Designing a nanobody against a Sphingopyxis antitoxin domain

How can one binder suit a surface that is oily in some places and polar or charged in others? Hydrophobic side chains favor burial, while polar groups give up water at a cost that new partners must repay. A largely helical site on the antitoxin Xre/MbcA/ParS-like toxin-binding domain-containing protein from an unclassified Sphingopyxis poses this problem.

The target sequence is: MMETSSEAQSRVLSEAVARVAALWSIGDDMLGEILGIAGNRAADLRNGTFRLARPDPAFRAGQYLVRLFQELAVLIGDDRSVMAWLQTENMDLGGRPIDLVRTEGGSRELLSYVETRRHRPDSGGAK

The starting nanobody is: EVKLVESGGGLVQPGGSLRLSCAASGFIDPNYYMAWYRQTPGKQRDLVADILPNGNTQYGDSVKGRFTISRDNTKNTVYLQMNSLKPEDTAVYYCTAIFPDRSNPFRLYKSWGQGTQVTVSS

In silico complex, binder last:
């Protein structure tokens, strides 16, 4: 049986979200907060019996989380340093980045913050 | 301006135990990332154990099951309980903390203590 493009997107995103949650030690209740779903639904996502799909808002929240992971890997490096950064008070954000990811709105704000600083070096050098 | 002071090192026989302490001052948030490293002469510092602000821990392969890192956030102190000590554990043990640079919050830097000697010998 051939998987449709939409089914492939749902599978790939769902697997990536589960991977990020594992790497960042995000439990089911917190993952549920990030995605805007119940914690038992987040548990089903992690074990592969539930997939994120359009047009559910949780699909978009999952995209933000995976993109945040990718951007932080570029900016900071190894997972342990990224985890330390997420859990440390950030004066630009007025709190810990990990607390922002608990909601879709906070994840969007954090992603915007990270992307802006990735693409605009502090010294402002031209390329 | 984070200051880290290690204590609890000393001479111990193989199979013995020691408990290292790392007291931190200058922290605003007592839950910073903290770690223990060790160094023998002529070698680079190796990770022994670390603890994330959320309490998640990791250990170097050679110390798993024998060493335990813990933190008392009320005292800004991190501990390393070392059991079943071996001569290979002989080293200077350093405490470190990581925190973001105020001018570039994606830039992380470490603060190091001066170290405490652990010697495991019969």

Numbering runs sequentially along each chain, without an antibody scheme, and every mutation is in the nanobody. All structures and outcomes here are computed predictions, so experiments might show something different. Each mutant is made from and compared with the working design, the best sequence so far.

What happens with p.Asp50Ala, in CDR2? It is predicted to destabilize the complex severely. Asp50 forms a salt bridge with the target's Arg80, and with alanine no reliable binding arrangement emerges. A methyl group cannot balance arginine's charge, which is the likely reason.

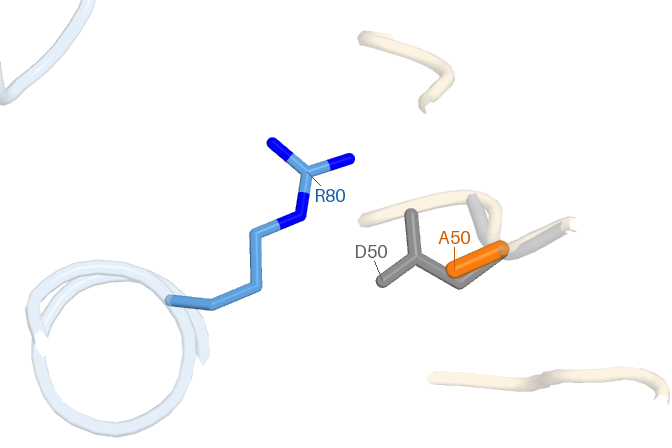
The p.Asp50Ala mutant is laid onto the earlier pose beside target Arg80, with the old side chain gray, the new one orange and the target blue. Throughout, dashed lines are the polar contacts of just the one model drawn; some don't hold up in repeat predictions, and the text doesn't count them.

How does p.Asn54Asp fare in the same loop? It is expected to enhance affinity, and it enters the working design. Like asparagine, aspartate rests against the target's Gln87 and makes a backbone hydrogen bond with it, but it adds a further hydrogen bond. A carboxylate is a good acceptor for glutamine's amide, which plausibly explains the gain.

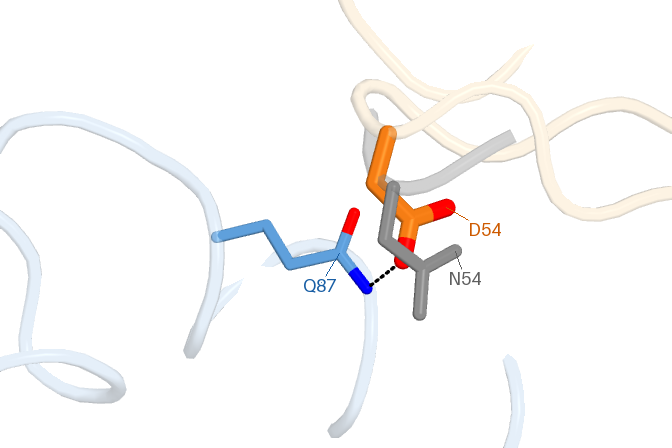
The p.Asn54Asp mutation is shown with target Gln87.

What about p.Tyr33Met + p.Ser103Arg, in CDR1 and CDR3? The predicted effect is positive, and both are carried forward. Flexible methionine takes over tyrosine's contact with the target's small Ala84, and the binder's Leu52 now reaches target Gln87. Position 103 has no lasting contact before or after. A better fit around Ala84 is possible, but neither mutation can be credited alone.

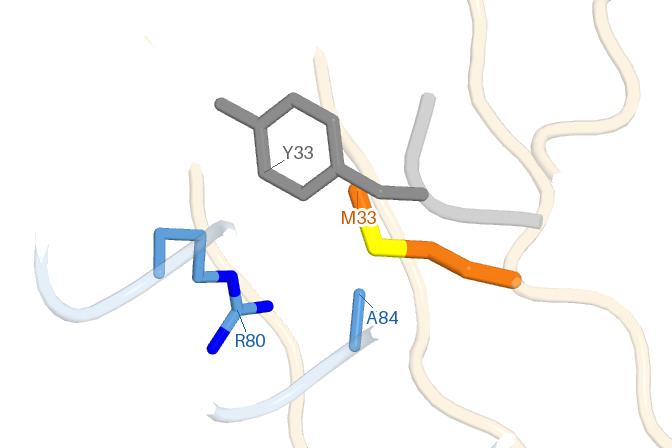
The p.Tyr33Met mutation appears with target Arg80 and Ala84.

Where does p.Pro30Ser + p.Arg103Gln rank? It scores above the working design and replaces it. In CDR1, Ser30 brushes the target's Thr88 and Glu89, where proline had no persistent contact, while position 103 still lacks a partner. Such faint contacts hardly explain the gain, and either mutation could be responsible.

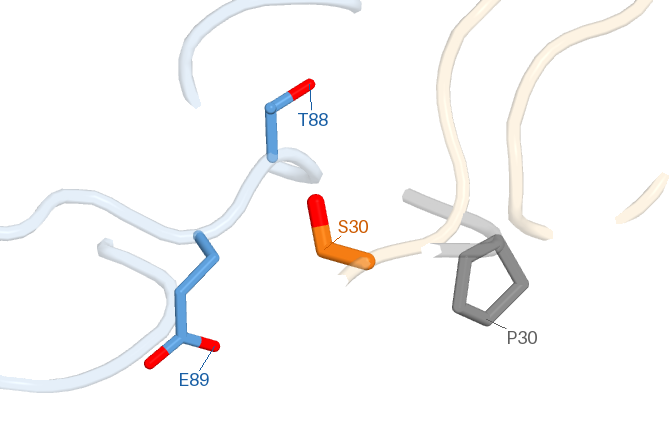
For p.Pro30Ser, the old binder is laid onto the new pose near target Thr88 and Glu89.

And next door, what does p.Asp29Ser do? This mutant is expected to be a stronger binder, and it becomes the working design. A negative charge leaves CDR1, but neither residue holds a contact with the target, so the interface offers no direct explanation.

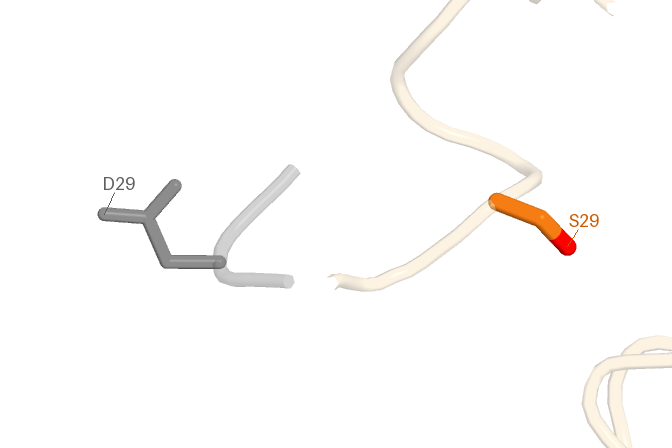
For p.Asp29Ser, the old binder is laid onto the new pose, with no target residue close enough to draw.

What follows from p.Asn56Tyr + p.Phe106Tyr? The predicted effect is strongly negative. Asn56 in CDR2 hydrogen-bonds to the target's Arg80, while Phe106 in CDR3 nestles among target Leu72, Leu75, Ile76, Trp85, Tyr113, Val114 and Arg117. The mutant has no dependable bound structure. Bulk at a polar contact, a hydroxyl in a mostly hydrophobic pocket, or both could be to blame.

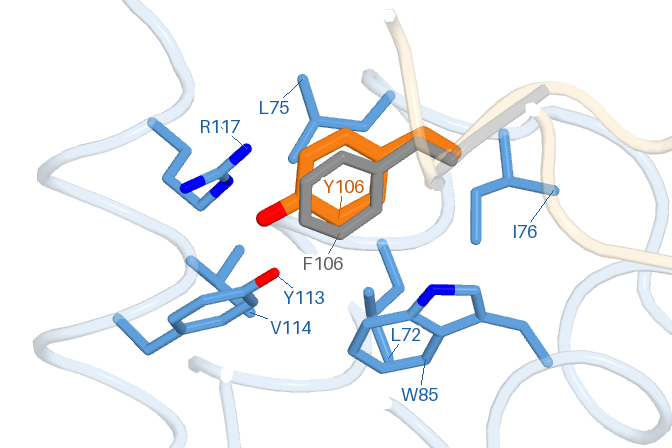
The p.Phe106Tyr mutation is drawn with target residues including Leu72, Trp85 and Tyr113.

How does the complex respond to p.Pro53Met + p.Leu108Arg? The pair is expected to reduce affinity sharply. Pro53 in CDR2 lies against the target's Gln87, which methionine only grazes. In CDR3, Arg108 keeps leucine's contact with target Ser81, adding a hydrogen bond to it and a salt bridge to target Asp78. These bonds apparently cannot offset the costs, perhaps lost loop rigidity or the price of stripping water from arginine.

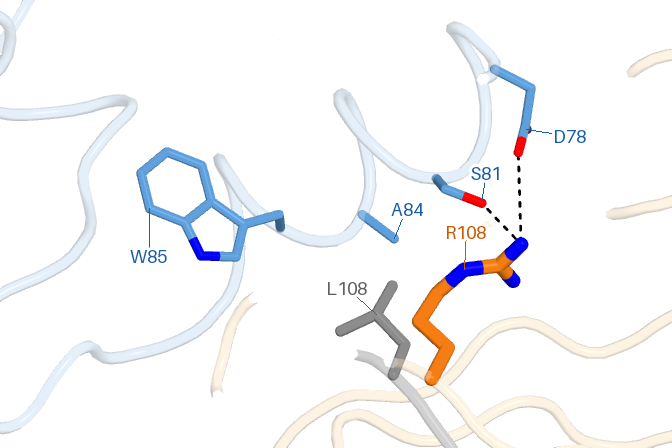
The p.Leu108Arg mutation is shown with target Asp78, Ser81, Ala84 and Trp85.

What would you expect of p.Asn56Trp + p.Gln103Trp? It scores far below the working design. Trp56 reaches the target's Ser25 and Met83 and keeps the backbone hydrogen bond with Arg80, but loses asparagine's other hydrogen bond to that residue. The binder's Leu52 picks up target Gln87, and position 103 remains unengaged. Extra packing may be a poor trade for the polar bond, though Trp103 could carry its own cost.

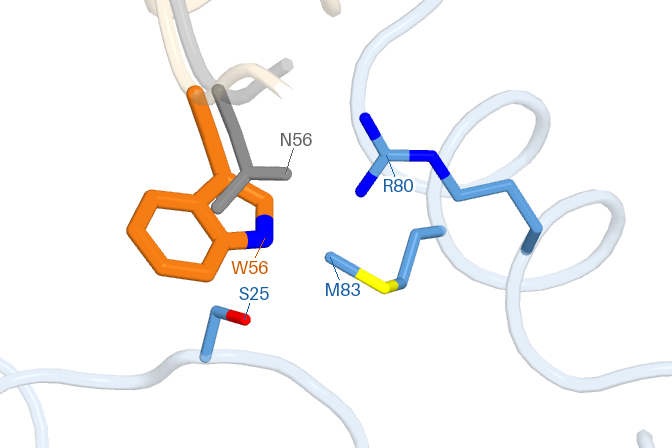
The p.Asn56Trp mutation appears with target Ser25, Arg80 and Met83.

How about p.Asn31Gln + p.Phe106Tyr? This mutant is expected to be a weaker binder. Position 31 in CDR1 skims the target's Gln87 and Thr88 either way, and the binder's Leu52 gains contact with Gln87. Tyr106, however, loses target Leu72 and Val114, suggesting that the more polar ring sits less well in the pocket, although its effect is not isolated.

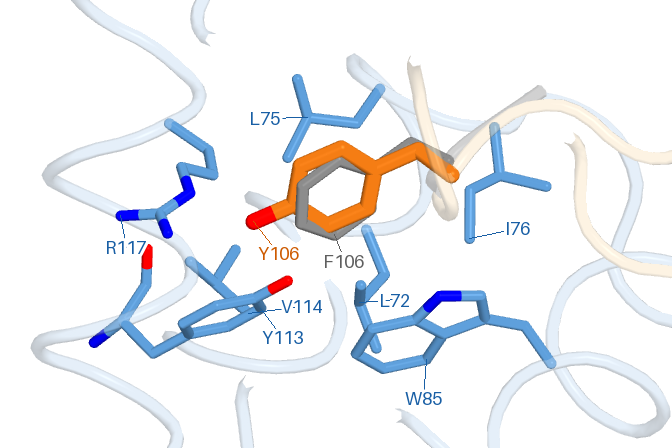
The p.Phe106Tyr mutation is seen among target residues including Leu72, Trp85 and Val114.

What does p.Pro100Ala do in CDR3? It is predicted to destabilize the complex. Proline leans on the target's Thr88, whereas alanine makes no lasting contact. The ring probably supplies both a small nonpolar surface and a restraint on the loop.

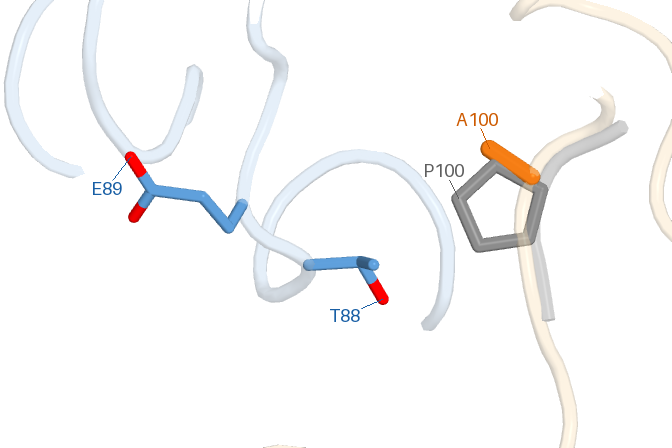
The p.Pro100Ala mutation is shown with target Thr88 and Glu89.

Back in CDR2, how does p.Asp50Gly compare? A large drop in affinity is expected. The carboxylate that pairs with the target's Arg80 is gone, and no convincing complex is modelled. Glycine may also loosen the backbone, but the similar result with alanine points to the missing salt bridge.

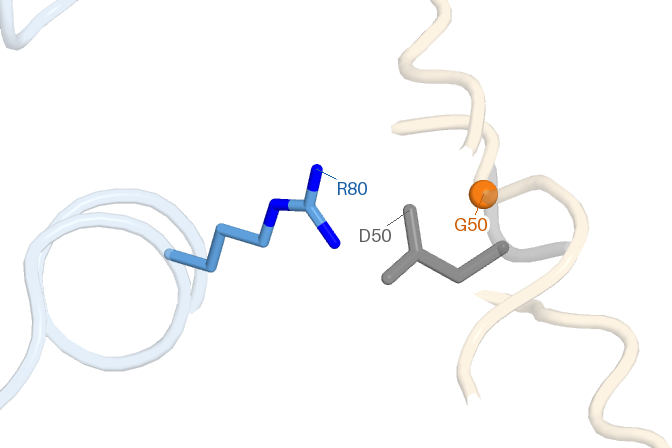
The p.Asp50Gly mutation is drawn beside target Arg80.

What comes of p.Leu52Tyr + p.Phe106Trp? These larger side chains are predicted to destabilize the complex greatly. Leu52 in CDR2 covers the target's Arg80, Met83 and Ala84, whereas tyrosine meets Met83 and Gln87. Trp106 gains target Arg120 but loses Leu72, Ile76, Trp85 and Val114. The nanobody shifts, bringing its Pro105 against target Asn90 and Asp92 and its Arg107 into a salt bridge with target Asp122. Meanwhile its Tyr32 leaves target Thr88, and its Asn56 no longer bonds to Arg80. Either ring, or both, may be too bulky for the original fit.

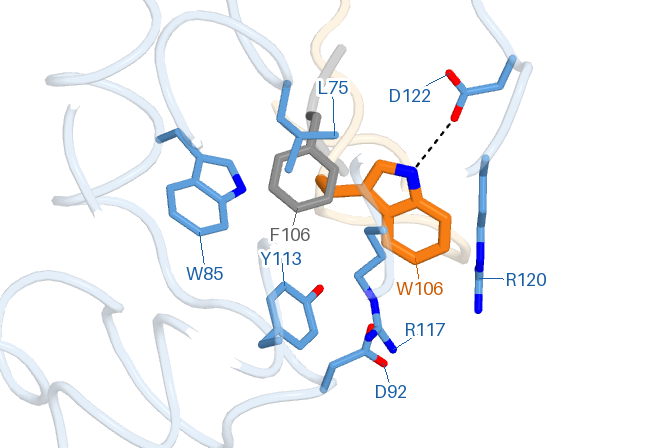
The p.Phe106Trp mutation appears with target residues including Leu75, Tyr113, Arg117 and Arg120.

What is the effect of p.Gln58Glu, in CDR2? Predicted affinity is essentially unchanged, so the working design keeps glutamine. Glutamate still lies against the target's Arg80 and adds a salt bridge, while the binder's Leu52 gains target Gln87. Since Arg80 already pairs with the binder's Asp50, another charge may only just repay the cost of shedding water.

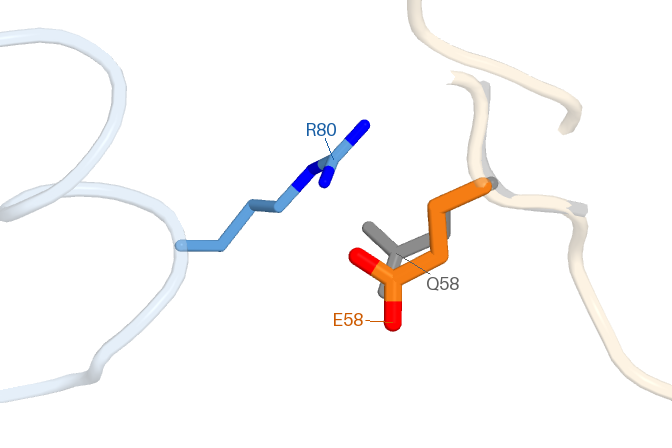
The p.Gln58Glu mutation is shown beside target Arg80.

Where would you place p.Met34Gly, in CDR1? It scores far below the working design. Neither residue steadily engages the target, yet the binder's Tyr32 loses its contact with target Thr88. This methionine usually points into a nanobody's core, so removing it probably undermines the loop.

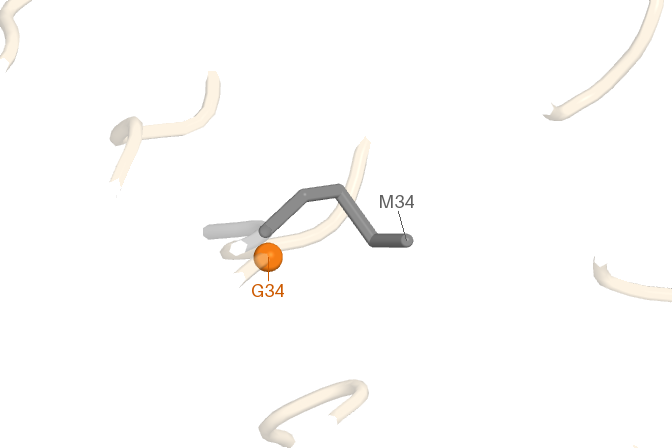
The p.Met34Gly mutation is shown with no target residue near enough to draw.

What happens with p.Asp50Lys? The predicted effect is heavily negative. A positive side chain replaces the acidic partner of the target's Arg80, and no trustworthy binding geometry results. Like alanine and glycine, lysine forfeits the salt bridge, and it may add repulsion.

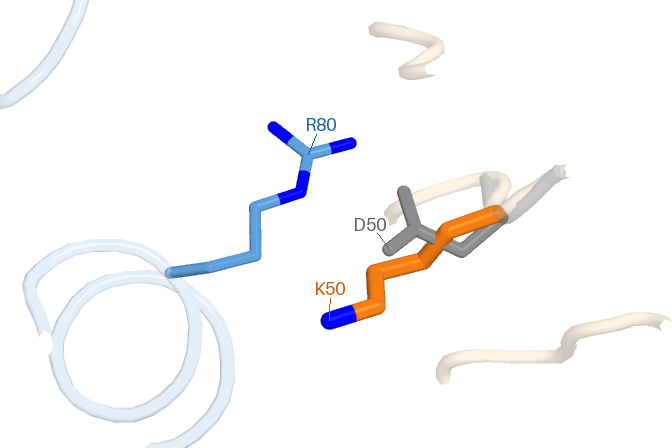
The p.Asp50Lys mutant is laid onto the earlier pose beside target Arg80.

How does p.Thr57Glu + p.Phe106Tyr fare? It is expected to reduce affinity. Position 57 in CDR2 has only glancing contact with the target's Arg80 before and after, while Tyr106 again loses target Leu72. Every mutant carrying this tyrosine scores lower, which casts suspicion on its hydroxyl, though it is never tested alone.

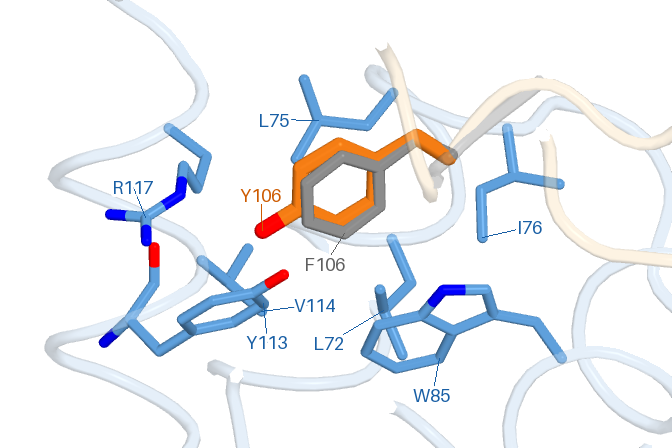
The p.Phe106Tyr mutation is drawn with target residues including Leu72, Leu75 and Ile76.

The best design overall carries p.Asp29Ser + p.Pro30Ser + p.Tyr33Met + p.Asn54Asp + p.Ser103Gln. It scores far above the start, and its interface is modelled with confidence.

Its sequence is: EVKLVESGGGLVQPGGSLRLSCAASGFISSNYMMAWYRQTPGKQRDLVADILPDGNTQYGDSVKGRFTISRDNTKNTVYLQMNSLKPEDTAVYYCTAIFPDRQNPFRLYKSWGQGTQVTVSS

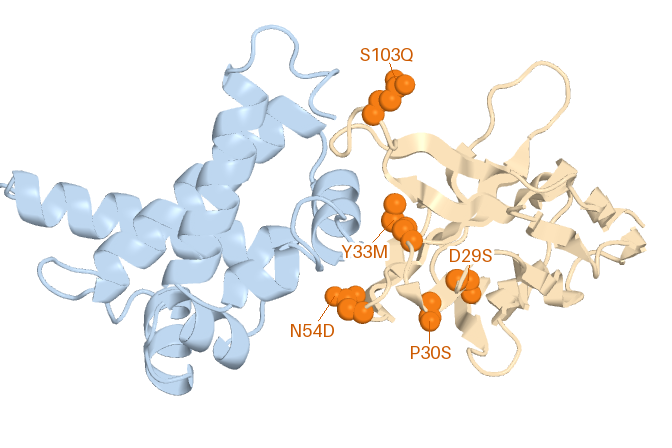
The whole final complex has the target in pale blue and the binder in pale orange, with side chains that differ from the start as orange spheres.

So what does this target want from a binder? Around its Arg80, the predictions favor an acidic Asp50, supported by a compact hydrogen-bonding Asn56 and an aliphatic Leu52. In its hydrophobic pocket they favor the plain ring of Phe106, although the evidence at binder positions 52, 56 and 106 comes from paired mutations. Target Gln87 suits a hydrogen-bond acceptor, Asp54, with Pro53 alongside. The binder's Met33 and Leu108 offer nonpolar surfaces to target Ala84 and Ser81, its Tyr32 and Pro100 cover target Thr88, and its Pro105 makes a backbone hydrogen bond with target Trp85.

The predictions also prefer serine to aspartate at binder position 29. They argue against removing or reversing the charge at 50, against trimming Met34 or Pro100 and, less certainly, against larger side chains at 52, 56 and 106. Extra salt bridges bring no assured benefit, and the favored designs keep Arg80 paired and the hydrophobic pocket filled at the same time.